Side-chain replacements in a minibinder against a Geoalkalibacter protein

A binder for this site must pair with an exposed β-strand edge, cover a neighbouring helical patch of nonpolar side chains, and accommodate the charged residues around both. The site belongs to a soluble ligand binding domain-containing protein from Geoalkalibacter, and the sequence used may represent a single domain of it. All structures and binding changes described here were computed, not measured.

Target sequence: MNARQGVLLLIGTILTFLLLNQGRLLFSVQELPAPAPAPSSQIIVEIAAGVPRPGIYQFSDGLLWPAVISLTDLDCVRSAQQSSFPDASVANGQRLAFSCNSLNKLEVETSWMSAAHRMALGVSLHPDRMSLDDWQALPGIGPRLAERIEQDRQLNGDFERIDRLRRVKGIGAGRISQWRKFFLK

Starting binder sequence: MDESSKKLLEAFKETIISDESEPELLEELSEILMKNSEEVGPGIYRINPDVDEVIKLFKKYAQ

Computed backbone of the complex, before any changes:
Amino acid sequence: MNARQGVLLLIGTILTFLLLNQGRLLFSVQELPAPAPAPSSQIIVEIAAGVPRPGIYQFSDGLLWPAVISLTDLDCVRSAQQSSFPDASVANGQRLAFSCNSLNKLEVETSWMSAAHRMALGVSLHPDRMSLDDWQALPGIGPRLAERIEQDRQLNGDFERIDRLRRVKGIGAGRISQWRKFFLK
Amino acid sequence: MDESSKKLLEAFKETIISDESEPELLEELSEILMKNSEEVGPGIYRINPDVDEVIKLFKKYAQ
């Protein structure tokens, strides 16, 4: 008698607790509470030459492909064939090269802004997304060291994080400590 | 590589910024970025910072 009622109460308590915890998980996944006064969701991208107004743009985060594409003012966009959108969202620090192909459809090539621009704009660098010129934007890196870094990456694989550059001759902890603020933390 | 990237590259090779100065530098940098910006749509800005001002800011905080 009381055992059946106790089991039912226990099950109900567990379900109520799970429902409350589910709400907390959903809220922590991301809601709203923090962002009212100072969103840090701005995205900076470069639009490469080949459009009327190339340059560096700041816009809201999230997938804003229609907004970015409208900035291109290309004939194939204005001719209004529906374009397929890239599956990936626009990322902070990307360089976007737009063109119209031979079928008068929009094409997008993605790459990264120069390290000099990323550093000047406070956008994090990634050691596996650096050209030879990009490496030379860092203090203390000349052409020979930049070539050694890229050769090491091609021979021994991606670095994944800046601390792995210690495997390159001529790069020690002191230099990495100076550079770490420009790289993803 | 464009002309502004070459200028910035040359300047950054000469400059070392302390971690203690970074928050103040970033605040002033934001002002430089917005100073010469053009709103091209709702919440969309074309940024054209004066490269010489950016370099001068980084040198102000150099060790």

In the 63-residue starting design, strand 2 ran alongside target Ile56 and Gln58, while the binder's three helices gathered around the target helix running from Ala116 to Leu121. Each mutant was made from the current lead, meaning the best design so far, and compared with it. A replacement was carried forward only if the mutant ranked higher.

1. Asp2Arg reversed the charge of a loop residue near the binder's amino terminus, where aspartate had grazed target His117. Predicted binding was reduced. The mutant could not be placed reliably on the target, so the cause is uncertain, although a long, positive side chain may be poorly suited to this spot.

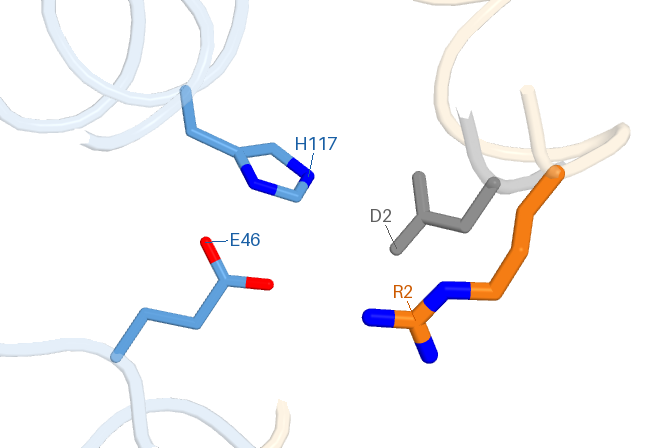
Asp2Arg overlaid on the lead's pose, with the old side chain in gray, the new one in orange, and target Glu46 and His117 in blue. In every panel, a dashed line is a polar contact in that particular model; the description keeps to bonds found in a majority of the models.

2. Arg46Gln removed a charge from strand 2, where arginine had rested against target Tyr57 and hydrogen-bonded to both that residue and the backbone of Pro54. Predicted binding was essentially unchanged. Glutamine kept the packing on Tyr57 without the hydrogen bonds, which suggests that those bonds contributed little on balance.

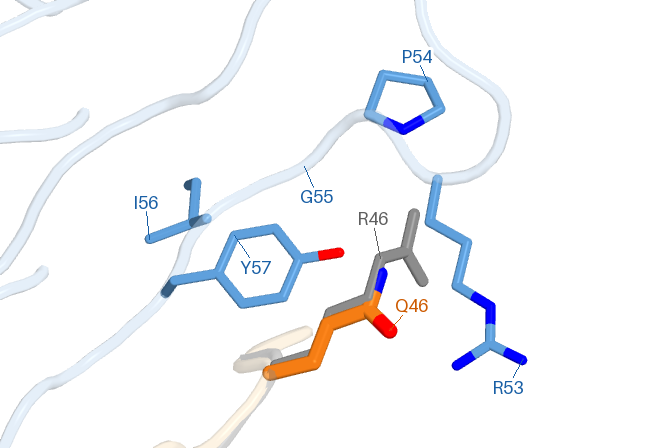
Arg46Gln beside the target segment from Arg53 to Tyr57.

3. In helix 1, Ser4Asp put a carboxylate in place of a serine that hydrogen-bonded to target His117. The mutant ranked level with the current lead. Aspartate found no lasting partner on the target, so the bond appeared dispensable, perhaps because water could substitute for it.

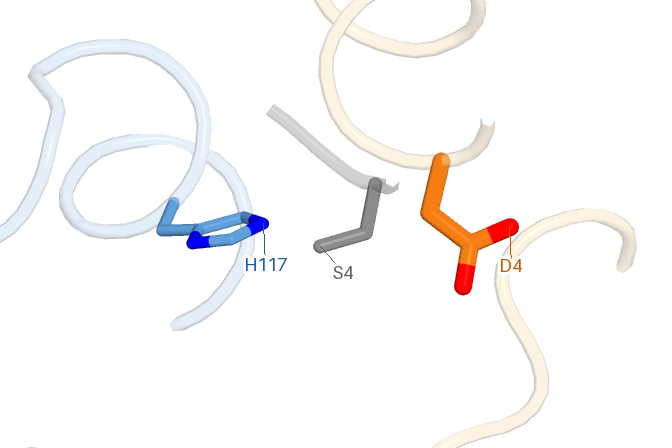
Ser4Asp with target His117.

4. Asp19Asn neutralized a helix 2 residue that formed a salt bridge with target Lys181. Predicted affinity fell, and no dependable bound structure emerged. Because asparagine is nearly the same size and shape as aspartate, loss of the negative charge facing the lysine is the likeliest explanation.

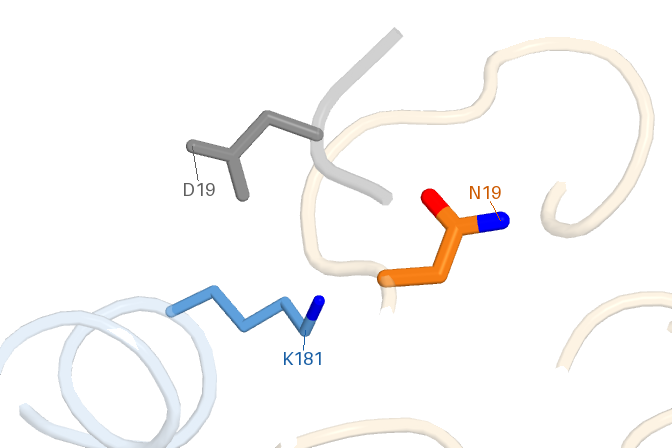
Asp19Asn overlaid on the lead's pose, near target Lys181.

5. Arg46Tyr placed an aromatic ring at the strand 2 position whose arginine contacted target Pro54 and Tyr57. Predicted affinity held steady. Tyrosine lay against target Arg53, Gly55 and Tyr57 and hydrogen-bonded to the Pro54 backbone. Arginine, glutamine and tyrosine all packed against Tyr57, which may be why such different residues served equally well.

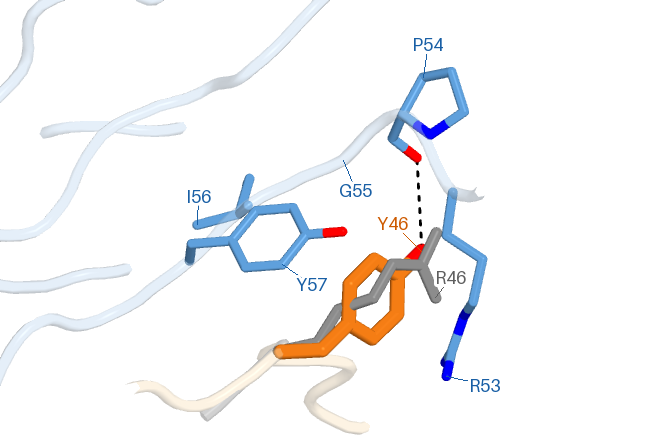
Arg46Tyr with target Arg53, Pro54, Gly55 and Tyr57.

6. Leu33Tyr enlarged a helix 2 side chain that sat against target Leu121. There was no appreciable change in predicted binding. Tyrosine gave up that nonpolar contact and formed a hydrogen bond to target Gln42, so one interaction may have compensated for the other.

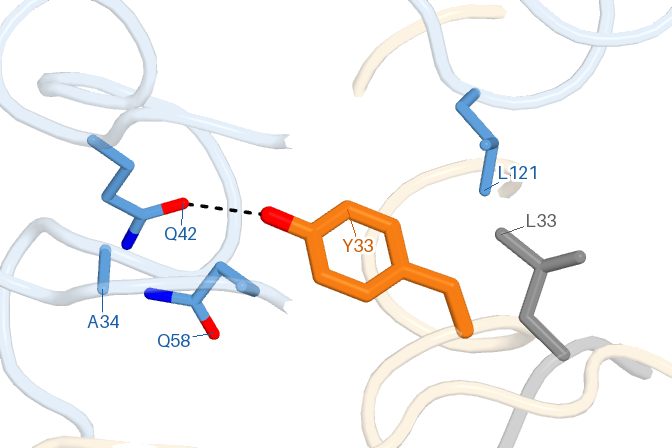
Leu33Tyr among target Ala34, Gln42, Gln58 and Leu121.

7. Tyr45Pro altered a strand 2 residue whose backbone was hydrogen-bonded to the backbone of target Gln58. Predicted binding was greatly reduced, and the mutant had no well-defined position on the target. Proline lacks an amide hydrogen and its ring restricts the main chain, so it probably disrupted the pairing between binder and target strands.

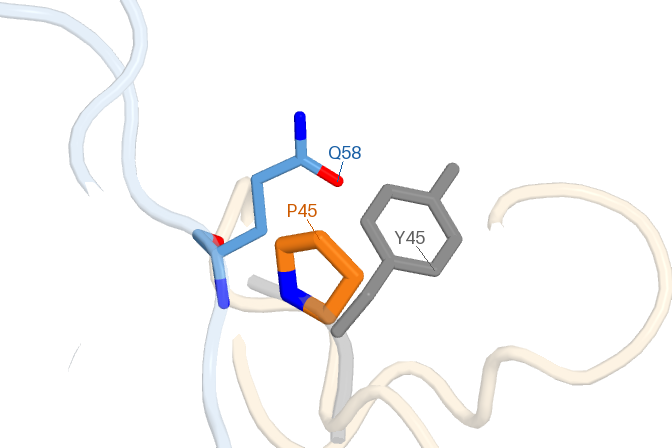
Tyr45Pro opposite target Gln58.

8. Phe58Tyr added a hydroxyl to a ring in the binder's helix 3 that only brushed target Met119 and Ala120. The ranking stayed about the same. Tyrosine hydrogen-bonded to the Met119 backbone, but the binder shifted and its Arg46 lost the hydrogen bond to target Tyr57. The new bond may have been worth no more than the cost of accommodating it.

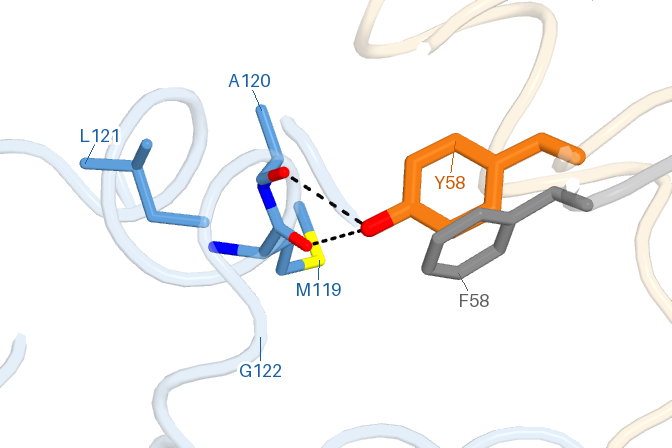
Phe58Tyr near target Met119 to Gly122, with the earlier binder overlaid on the mutant's pose.

9. Phe12Ser exchanged a helix 1 ring, which covered target Ala116, Met119 and Ala120, for a small polar group. The mutant ranked lower. Its contacts could not be assigned with confidence, but alanines offer only methyl groups, and a large nonpolar side chain is probably needed to reach them and shield them from water.

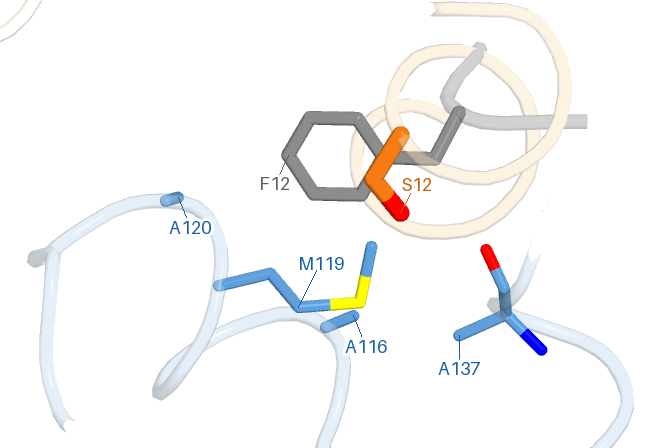
Phe12Ser overlaid on the lead's pose, with target Ala116, Met119, Ala120 and Ala137.

10. Ile44Val trimmed one carbon from a binder side chain in strand 2 that touched target Phe59 and Leu71. Predicted binding was unchanged. Valine still met Phe59 but no longer reached Leu71, implying that the latter contact mattered little.

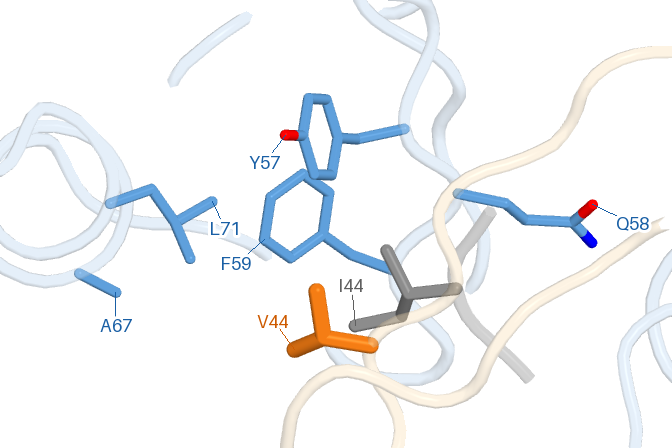
Ile44Val with target Tyr57, Phe59 and Leu71.

11. Gln63Leu made the binder's last residue nonpolar, at a loop position with no persistent target contact. Predicted binding was improved, and this mutant succeeded the starting design as the current lead. Leucine did not engage the target either, although elsewhere binder Glu22 gained a salt bridge to target Lys185. The contacts at position 63 do not explain the gain.

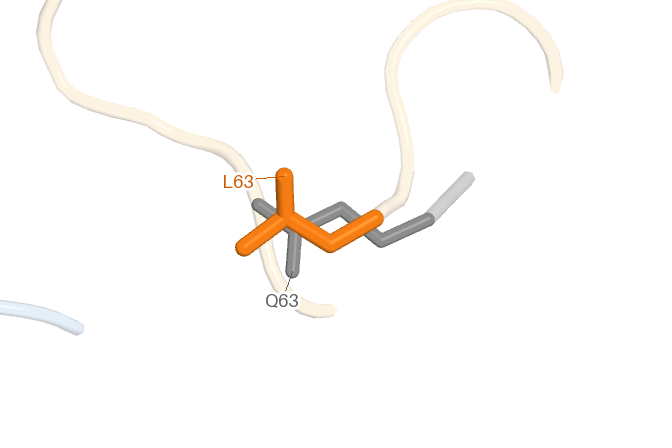
Gln63Leu, with no target residue near enough to be shown.

12. Leu9Lys introduced a positive charge into helix 1, where leucine had leaned on target Ala137. Predicted affinity rose sharply, and the replacement joined Gln63Leu in the current lead. Lysine lay along both Gln136 and Ala137 of the target. Binder Lys13 also gained hydrogen bonds to the backbones of target Gln136 and Ile141, and binder Leu8 renewed its packing against target His117. Lysine probably suited the position because its methylene chain preserves nonpolar contact while its amino group complements nearby target Asp133.

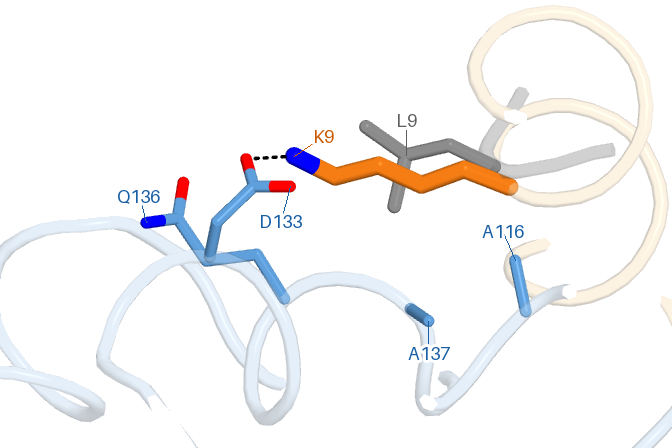
Leu9Lys with target Ala116, Asp133, Gln136 and Ala137.

13. Ile47Pro changed a strand 2 residue that met target Ile56 through both side-chain packing and a main-chain hydrogen bond. The mutant ranked far lower. The binder adopted a different pose, in which proline touched target Ile56 and Gln58 but the hydrogen bond was absent. As at position 45, proline most likely spoiled the strand pairing.

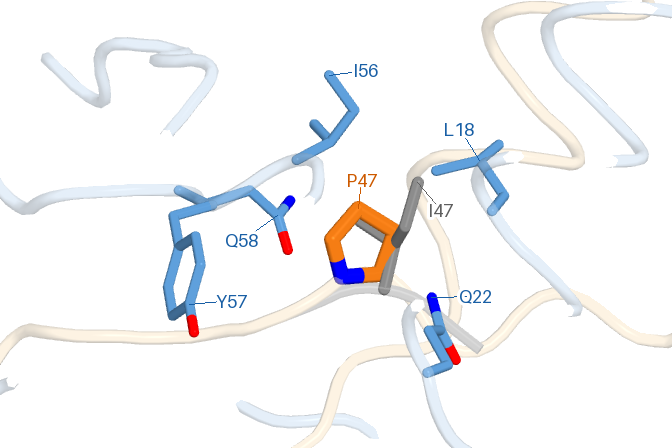
Ile47Pro with target Leu18, Gln22 and Ile56 to Gln58, the earlier binder overlaid on the mutant's pose.

14. Glu22Tyr substituted an aromatic residue for a helix 2 glutamate that, in the current lead, made only glancing contact with target Lys181. Predicted binding was improved, and the replacement was carried forward. Tyrosine packed against target Lys181 and Phe182, whose hydrocarbon chain and ring plausibly suit an aromatic partner better than a carboxylate. Elsewhere, binder Ile47 reached target Ile44, while binder Lys13 exchanged its bonds to target Gln136 and Ile141 and its packing on Ala137 for a main-chain hydrogen bond with Ala137.

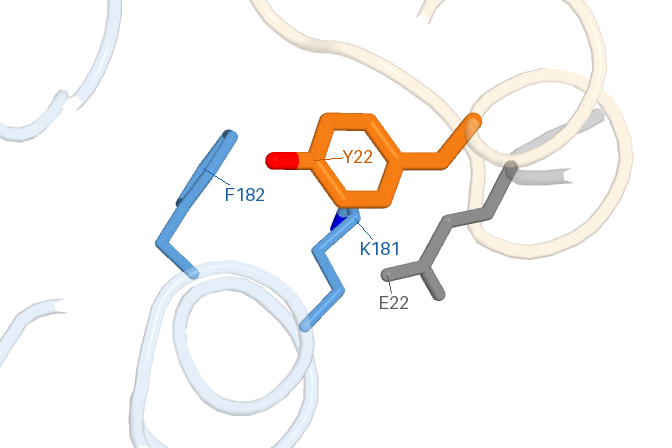
Glu22Tyr beside target Lys181 and Phe182.

15. Ile16Leu moved the branch point of a loop side chain that rested on target Pro139. Predicted affinity stayed where it was. Leucine retained Pro139 and also touched target Gln178, so either isomer appeared to supply enough nonpolar surface here.

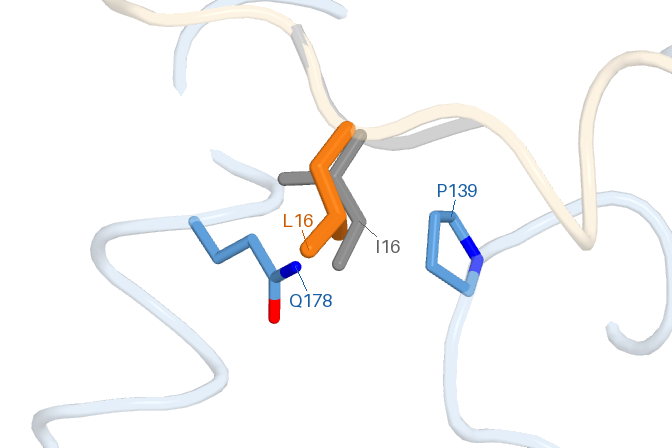
Ile16Leu with target Pro139 and Gln178.

16. Asp2Ser put a small neutral residue at the amino-terminal loop position that lightly touched target His117. The mutant ranked alongside the current lead. Serine touched His117 just as lightly, while binder Lys13 regained packing on target Ala137 and binder Ile47 lost contact with target Ile44. A negative charge thus seemed unnecessary, pointing to arginine's bulk or positive charge as the problem in the first mutant.

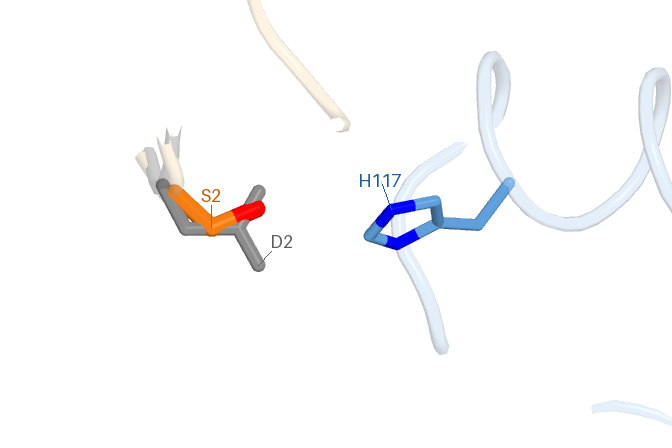
Asp2Ser near target His117.

17. Ile44Leu reshaped a side chain in the binder's strand 2 that, in the current lead, contacted target Phe59 alone. Predicted binding was effectively unchanged. Leucine reached target Tyr57, Phe59 and Leu71, and binder Ile47 traded contact with target Ile44 for Gln58. Together with the valine mutant, this suggests that the position accepts aliphatic groups of several shapes.

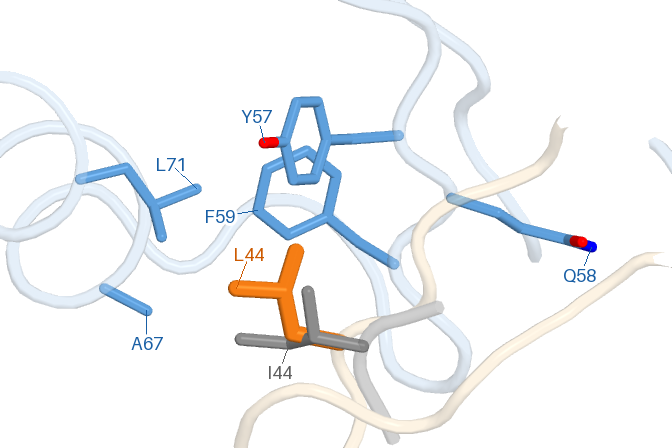
Ile44Leu among target Tyr57, Gln58, Phe59 and Leu71.

18. Met34Phe placed a rigid ring in helix 2, where methionine had skimmed target Gln58. Predicted affinity neither rose nor fell appreciably. Phenylalanine packed against target Pro35 and Gln58, while binder Ile47 lost its contact with target Ile44. The added packing may have been too peripheral to matter, or offset by that loss.

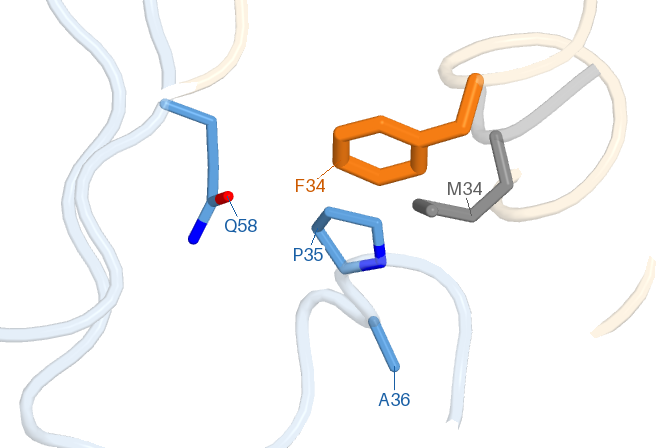
Met34Phe with target Pro35, Ala36 and Gln58.

The best design was mutant 14, which carried Leu9Lys+Glu22Tyr+Gln63Leu. It ranked far higher than the starting design, and its interface was predicted with confidence, including a salt bridge between binder Lys9 and target Asp133.

Final binder sequence: MDESSKKLKEAFKETIISDESYPELLEELSEILMKNSEEVGPGIYRINPDVDEVIKLFKKYAL

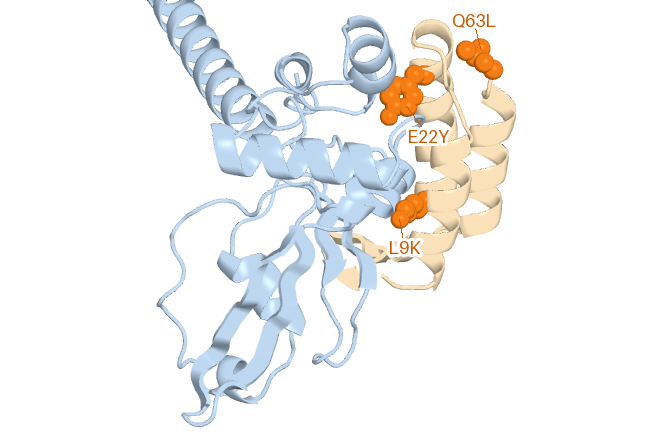
The whole final complex, with the target in pale blue, the binder in pale orange, and the side chains changed by Leu9Lys+Glu22Tyr+Gln63Leu as orange spheres.

The predictions favor a binder whose strand pairs with target Gln58 and Ile56 through the backbones of positions 45 and 47, and whose helices cover the patch around target Ala120. That patch appears to need a large nonpolar residue at position 12, accompanied in the modelled complex by binder Leu8, Leu29 and Val54, which were not varied. Around this core, the preferred residues are lysine at 9 facing target Asp133, Gln136 and Ala137, aspartate at 19 facing target Lys181, and tyrosine at 22 against target Lys181 and Phe182. Leucine at 63 is also favored, for no evident structural reason.

Binder positions 4, 16, 33, 34, 44, 46 and 58 tolerated the replacements tried, and new contacts there did not raise predicted affinity. The predictions argue against arginine at 2, a small polar residue at 12, loss of the negative charge at 19 and, most strongly, proline in the pairing strand.